# Mutating an antibody Fv against a DUF1801 domain-containing protein

The target is a DUF1801 domain-containing protein from an Actinomycetes bacterium.

Target sequence: MTVIDDFLVGVKEPQRSVLLELRKVILEFIPDAEECISYNLPCFKVDGKGIAGFDAYKNHNSYFPFSGHVFQELTSELEGYTFTKGSLHFSKDECLPRDLVKRLIEVRLAQAF

Starting Fv, with VH and VL each numbered sequentially: VH: EVQLQESGPSLVKPSQTLSLTCSVTGDSVTSGIWSWIRKFPGNKLEYMGYISQDGSTFYHPSLKSRISITRDTSKNQYYLQLNSVTTEDTATYYCASETRYVWGAGTTVTVSS VL: DIVLTQSPATLSVTPGDSVSLSCRASQSVFALFHWYQQKSHESPRLLIKYAKILSSGIPSRFSGSGSGTDFTLSINSVETEDFGMYFCQQQSDSARTFGGGTKLEIK

Folding the sequences together gives this model.
Amino acid sequence: MTVIDDFLVGVKEPQRSVLLELRKVILEFIPDAEECISYNLPCFKVDGKGIAGFDAYKNHNSYFPFSGHVFQELTSELEGYTFTKGSLHFSKDECLPRDLVKRLIEVRLAQAF
Amino acid sequence: EVQLQESGPSLVKPSQTLSLTCSVTGDSVTSGIWSWIRKFPGNKLEYMGYISQDGSTFYHPSLKSRISITRDTSKNQYYLQLNSVTTEDTATYYCASETRYVWGAGTTVTVSS
Amino acid sequence: DIVLTQSPATLSVTPGDSVSLSCRASQSVFALFHWYQQKSHESPRLLIKYAKILSSGIPSRFSGSGSGTDFTLSINSVETEDFGMYFCQQQSDSARTFGGGTKLEIK
């Protein structure tokens, strides 16, 4: 059980299952990430730097890249999504596509290191 | 602190099934990603596949018809099964934690008549 | 599969020399890329993760550089314990792949 497991116990379905799937996809690409709670939300850190995170909201889920410069590198891949500089919204019912999660992580890692 | 140890036969006949066990201490097989990798004569490394924290698996496409990776969470072990082996499957087999970057000591398996 | 091509296949050096090992990927792996060392009769040991991050306990004479398709492992002033095999690995695809290895040996 990690702190992210504990966080997800408090999340209602269908969002719990969706966020469990996102967690698995994130760890596929950064399997050594430290799972933690940062800014009151699940965070995945590599060498102390936040690489990915997520949270559940009433009407959507959000993905957090922990950088205001990740989404601008992925404008075409994010076509059809609602996002700010630091938050990407996605469906309560459906996880982000695996290839998009990979790209978000890749861009963030290239910036952070 | 995390340790992995492979065990199983050192000699397997062609067409039989190779079965190996990875015993894990210092971490849980239900946390993170656990893989099998083999090293052929001549030092070529081949990634075979993994089992992730929720029990889902990935298998390299070249092995997909012959490979199975499973676990026993009560024994804190995970397993490799490779069906229909040939002499080309002769290698040193390693189990590894992708979360900790820790490999077992390796076990050499010879496939011979 | 993403092909990793390591060069040279063998480096023969004297302790104290500085060396660079090359690994090239057939497509971009961004920074999802690692370097391992494997000495005779030992399991592989992580040296560098995510192209540039020195693994815990690895001497600072080791360093990694590059991103995308071209990666370099540098050893400043090789020591006798550094002789062995060096492998690169990509983690950009579920089907992780390894390079063919560079053997670092004493001249």

All structures and effects described here come from a computational model and have not been verified by measurement.

## 1. VL K49Q

VL K49Q ranks lower than the starting design, our first reference. This framework lysine forms a salt bridge with target D32. Glutamine still hydrogen-bonds to D32, and VH S56 picks up a hydrogen bond to target K24, but the charge pairing is gone. A neutral amide is probably a poorer partner for the aspartate.

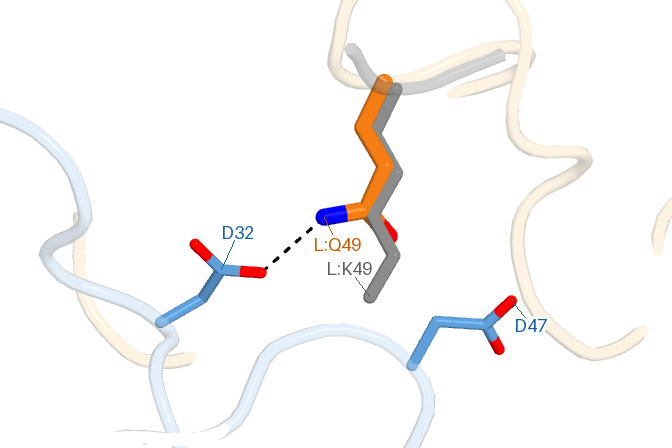
VL K49Q near target D32 and D47, with the old side chain in gray, the new one in orange and target residues in blue. Each close-up shows one of several predicted models, with close polar atoms joined by dashes; the discussion ignores those that don't recur across predictions.

## 2. VL S94Q

With VL S94Q the ranking is essentially unchanged, so the reference stays. The CDR-L3 serine hydrogen-bonds to target E28 and R98, whereas glutamine simply rests against R98. Those bonds may be worth little, as is common where water can replace them.

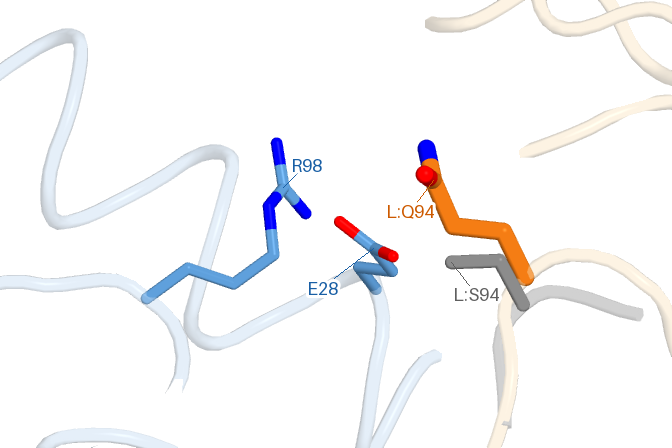
VL S94Q with target E28 and R98.

## 3. VL A31L + L32F

VL A31L + L32F is computed to be favorable and becomes the reference. Both positions lie in CDR-L1. Alanine 31 only grazes target L109, while leucine lies against E106, L109 and A110 on a target helix. At position 32, leucine contacts target E106 and L109; phenylalanine keeps E106 and trades L109 for F29, K102 and I105.

Nearby, VL F30 gains contact with target K102, and VL K52 with target F113. VL Y50 loses target V46, VL I53 loses target D47, and VL S92 gives up its hydrogen bond to target E106. The larger side chains probably bury more nonpolar surface, including the carbon stems of charged residues, though neither mutation can be credited alone.

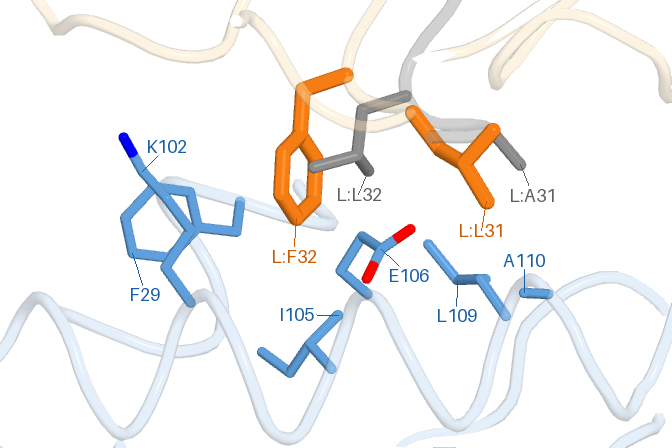
VL A31L + L32F with target F29, K102, I105, E106, L109 and A110.

## 4. VH D54P + VL I53Y

Predicted affinity falls with VH D54P + VL I53Y, and neither is kept. VH D54 in CDR-H2, initially salt-bridged to target K24, only brushes it in the current reference, and proline makes no lasting contact. In CDR-L2, tyrosine retains the isoleucine's packing on target F113 and adds a hydrogen bond to the backbone of target L109.

VH Y50 and Q53 also gain contacts, with target E28 and R23 respectively, while VL K52 stops packing against target F113. These changes do not readily explain the loss. Proline might strain its loop, but either mutation could be responsible.

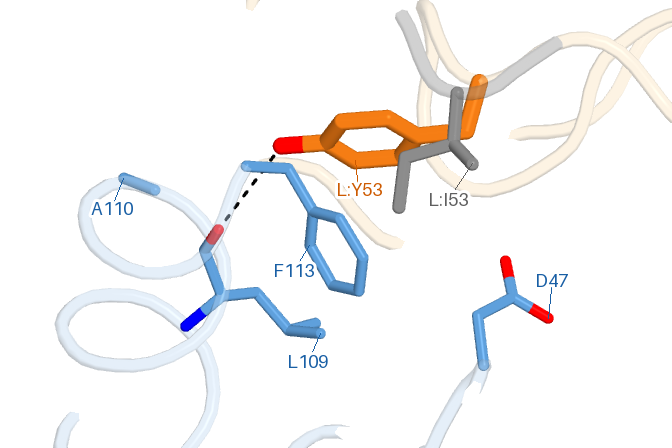
VL I53Y with target D47, L109, A110 and F113.

## 5. VL S92G

VL S92G brings a predicted loss and is set aside. This CDR-L3 serine hydrogen-bonds to target K102 through both its backbone and its side chain. Glycine keeps only the backbone bond. The missing hydroxyl is a likely cause, and glycine's flexibility may also make the loop costlier to hold in place.

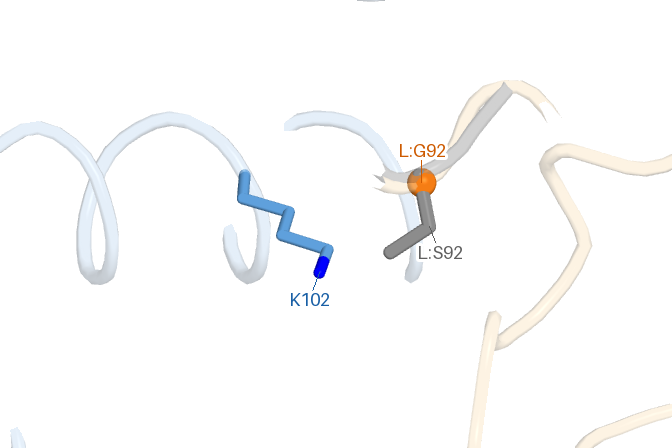
VL S92G beside target K102.

## 6. VL K49R

VL K49R ranks below the reference, so lysine stays. In the current reference it forms salt bridges with both target D32 and D47, and arginine does the same. The only contact lost is between VL L31 and target E106. Together with K49Q, this suggests that charge helps but is not sufficient: arginine's broad guanidinium group may fit less comfortably.

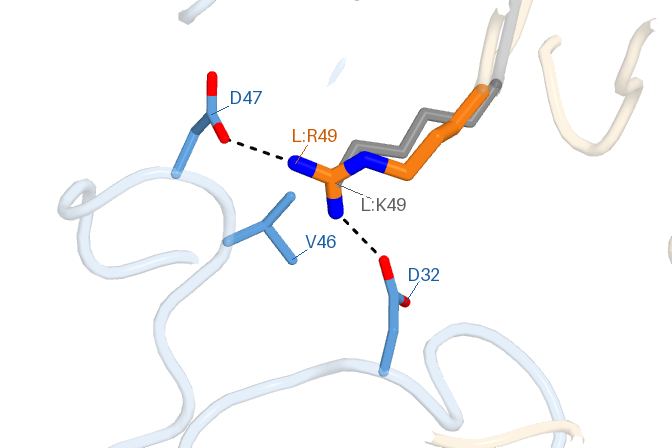
VL K49R with target D32, V46 and D47.

## 7. VL L31I

The swap VL L31I is computed to be unfavorable and is dropped. Isoleucine preserves leucine's contacts with target E106 and L109 but no longer reaches A110. The two side chains are isomers, so shape is the likely explanation: isoleucine branches closer to the backbone and covers this stretch of helix less fully.

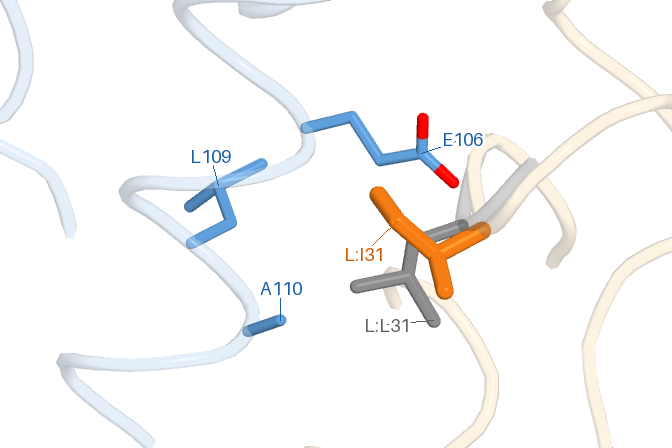
VL L31I against target E106, L109 and A110.

## 8. VL L31K + S94E

For VL L31K + S94E, predicted affinity falls, leaving the reference in place. Lysine 31 still lies against target E106 and A110 but loses L109, and it forms no salt bridge with E106. At position 94, serine's hydrogen bond to target E28 gives way to a glutamate pressed against that same acidic residue. Lost hydrophobic contact and charge repulsion are both plausible costs, and this mutant cannot separate them.

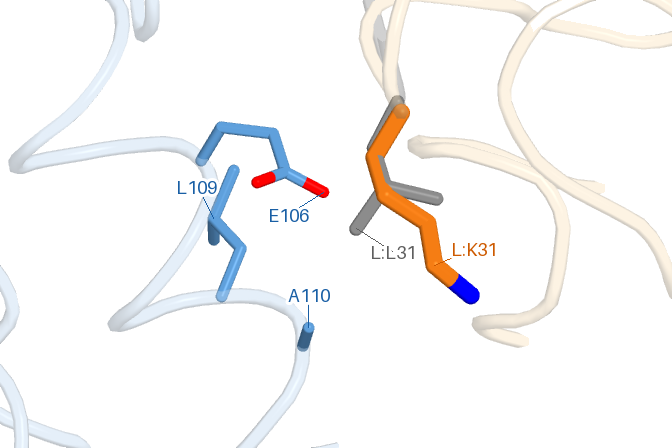
VL L31K with target E106, L109 and A110.

## 9. VL S94Y

VL S94Y ranks about level with the reference and is not adopted. Where serine hydrogen-bonds to target E28, tyrosine bonds to and packs against both E28 and R98. VL Q91 also gains a hydrogen bond to the backbone of target E28. A richer set of contacts thus brings no clear predicted gain. With serine, glutamine and tyrosine performing alike, the position seems tolerant of neutral polar side chains.

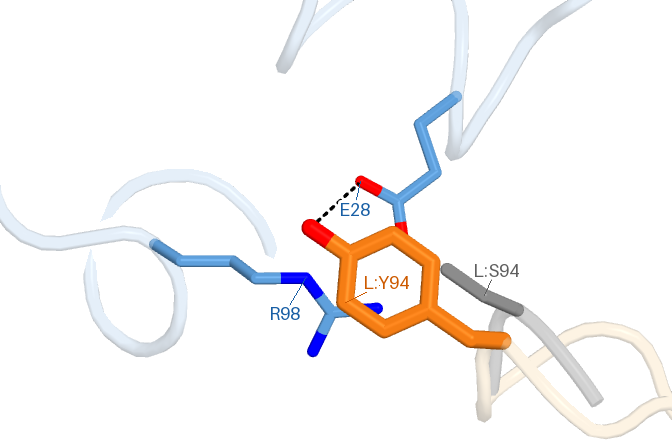
VL S94Y with target E28 and R98.

## 10. VL Y50H

A predicted loss follows VL Y50H, so tyrosine is retained. This CDR-L2 residue packs against target I30, D32 and L109 and hydrogen-bonds to D32. Histidine keeps the hydrogen bond and the L109 contact but loses the packing on I30 and D32. Its smaller, more polar ring probably fills the space less well.

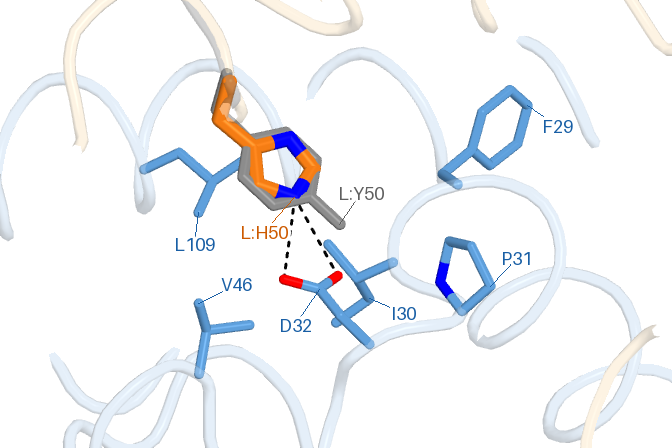
VL Y50H among target F29, I30, P31, D32, V46 and L109.

## 11. VL Y50L

VL Y50L ranks far lower than the reference and is discarded. Of tyrosine's contacts, leucine preserves only the one with target L109, losing I30 as well as both the packing and the hydrogen bond with D32. New contacts from VH I33 and VL Q91 to target E28 do not compensate.

The order at this position is therefore tyrosine, histidine, leucine. It suggests that the site rewards both a large ring and a polar group able to reach target D32.

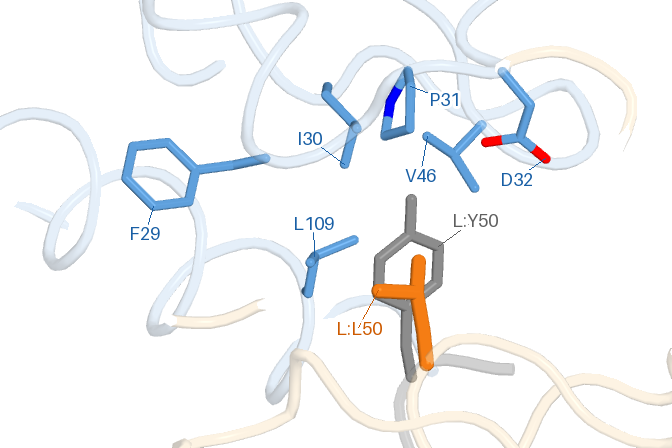
VL Y50L among target F29, I30, P31, D32, V46 and L109.

## 12. VH S52Y

Predicted affinity rises with VH S52Y, and this mutant becomes the reference. The CDR-H2 serine has no persistent contact with the target. Tyrosine reaches a target helix and lies against K24 and L27, while VH I33 and Y50 both gain packing on target E28.

An aromatic ring suits the nonpolar surface offered by a leucine and a lysine's stem. The benefit probably comes from covering that surface at a previously idle position, perhaps helped by the closer fit of its neighbors.

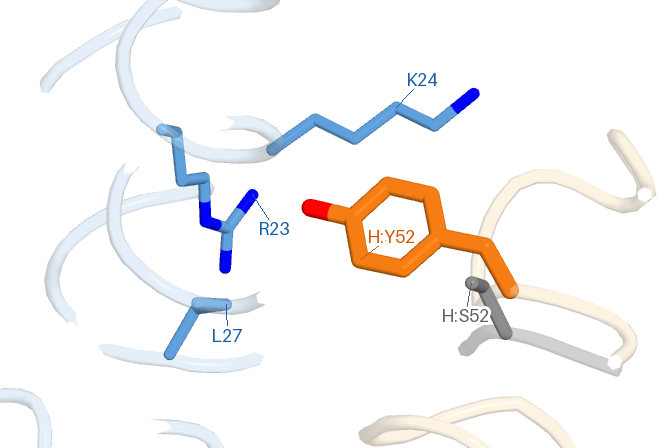
VH S52Y with target R23, K24 and L27.

## 13. VH Y101L

VH Y101L leaves predicted affinity about where it was, and the reference stands. The CDR-H3 tyrosine hydrogen-bonds to target D32 in the starting design, but in this reference it only packs there, which leucine also does. VH I33 shifts its contact from target E28 to L27. Unlike VL Y50, this tyrosine appears not to need its ring or hydroxyl, although both residues touch the same aspartate.

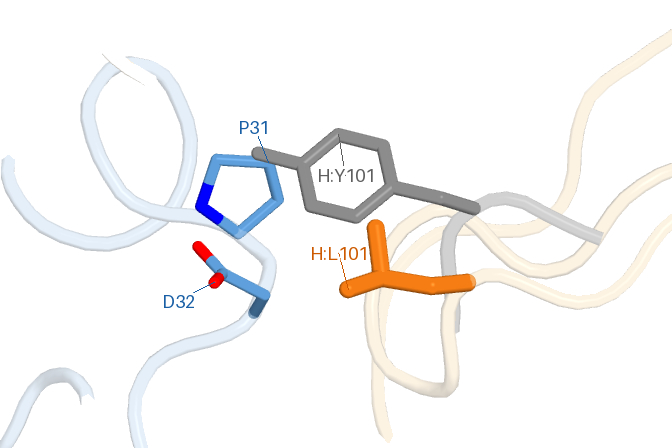
VH Y101L near target P31 and D32.

## 14. VH T99N

VH T99N is computed to be roughly neutral and is not carried forward. Threonine, also in CDR-H3, hydrogen-bonds to the backbone of target P31, while asparagine only skims P31 and D32. That bond apparently contributes little overall, perhaps because forming it means giving up similar bonds to water.

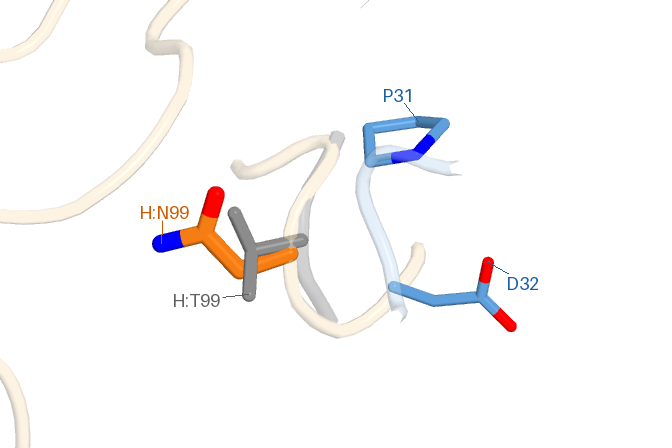
VH T99N near target P31 and D32.

## 15. VL F30Y

The ranking holds steady with VL F30Y, so phenylalanine remains. Either ring at this CDR-L1 position lies against target K102, R103 and E106. The added hydroxyl finds no hydrogen-bond partner on the target, which suggests that the shared ring does the work.

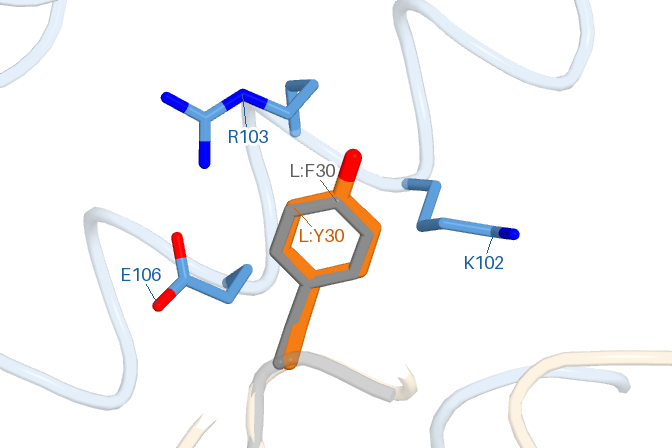
VL F30Y against target K102, R103 and E106.

## 16. VH Q53T + VL F32T

VH Q53T + VL F32T ranks lower, and the reference is unchanged. The CDR-H2 glutamine only glances off target R23 and L27, and threonine has no stable contact. At VL position 32, phenylalanine's packing against target F29, K102, I105 and E106 shrinks to faint contact with F29 and L109.

VL F30 also loses target K102, VL L31 loses target E106, and VL K49 loses its salt bridge to target D47, although VL I53 gains contact with that aspartate. Removing the ring is the likelier cause, since it seems to loosen the whole patch, but the two mutations are not tested separately.

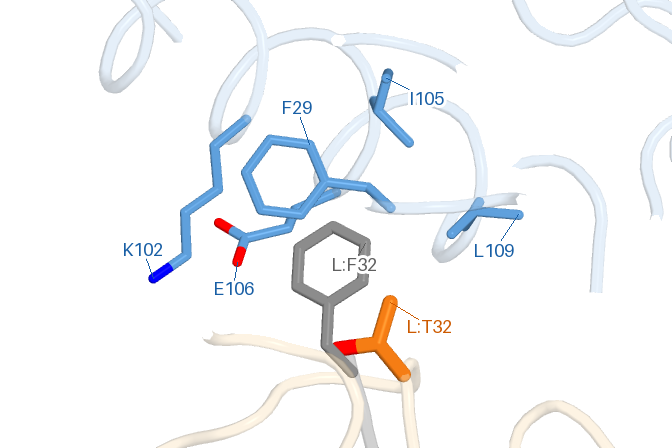
VL F32T with target F29, K102, I105, E106 and L109.

## The resulting design

The best design is mutant 12, which carries VH S52Y and VL A31L + L32F. It ranks far higher than the starting Fv, and its interface is predicted with confidence.

Final sequence: VH: EVQLQESGPSLVKPSQTLSLTCSVTGDSVTSGIWSWIRKFPGNKLEYMGYIYQDGSTFYHPSLKSRISITRDTSKNQYYLQLNSVTTEDTATYYCASETRYVWGAGTTVTVSS VL: DIVLTQSPATLSVTPGDSVSLSCRASQSVFLFFHWYQQKSHESPRLLIKYAKILSSGIPSRFSGSGSGTDFTLSINSVETEDFGMYFCQQQSDSARTFGGGTKLEIK

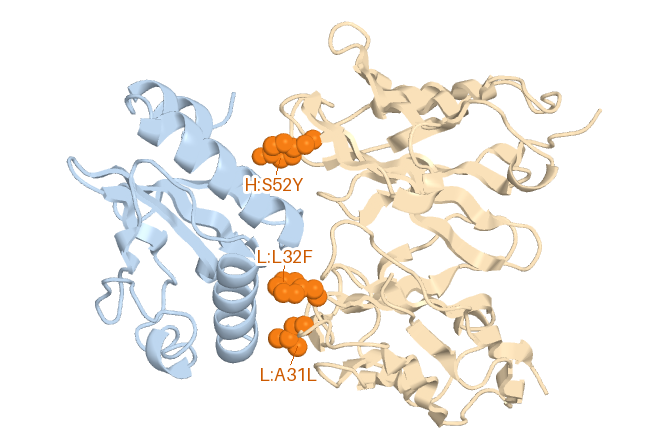
The whole final complex, with the target in pale blue, the Fv in pale orange and the side chains that differ from the start as orange spheres.

## What this target wants from a binder

The predictions favor large, well-fitting side chains against the target's helices. Leucine at VL 31 and phenylalanine at VL 32 together cover target F29 and the face from K102 to A110, while tyrosine at VH 52 covers target K24 and L27. Around target D32, they favor tyrosine at VL 50 for its ring and hydroxyl, and lysine at VL 49 over glutamine or arginine. Serine at VL 92 is preferred to glycine beside target K102.

There is more freedom at VL 30, which accepts phenylalanine or tyrosine, and at VL 94, VH 99 and VH 101, where the neutral replacements tried alone make little predicted difference.

The predictions argue most strongly against losing the tyrosine at VL 50, and also against isoleucine at VL 31. On weaker evidence from paired mutations, they disfavor a small residue at VL 32, lysine at VL 31, an acidic side chain facing target E28, and the combination of VH D54P with VL I53Y.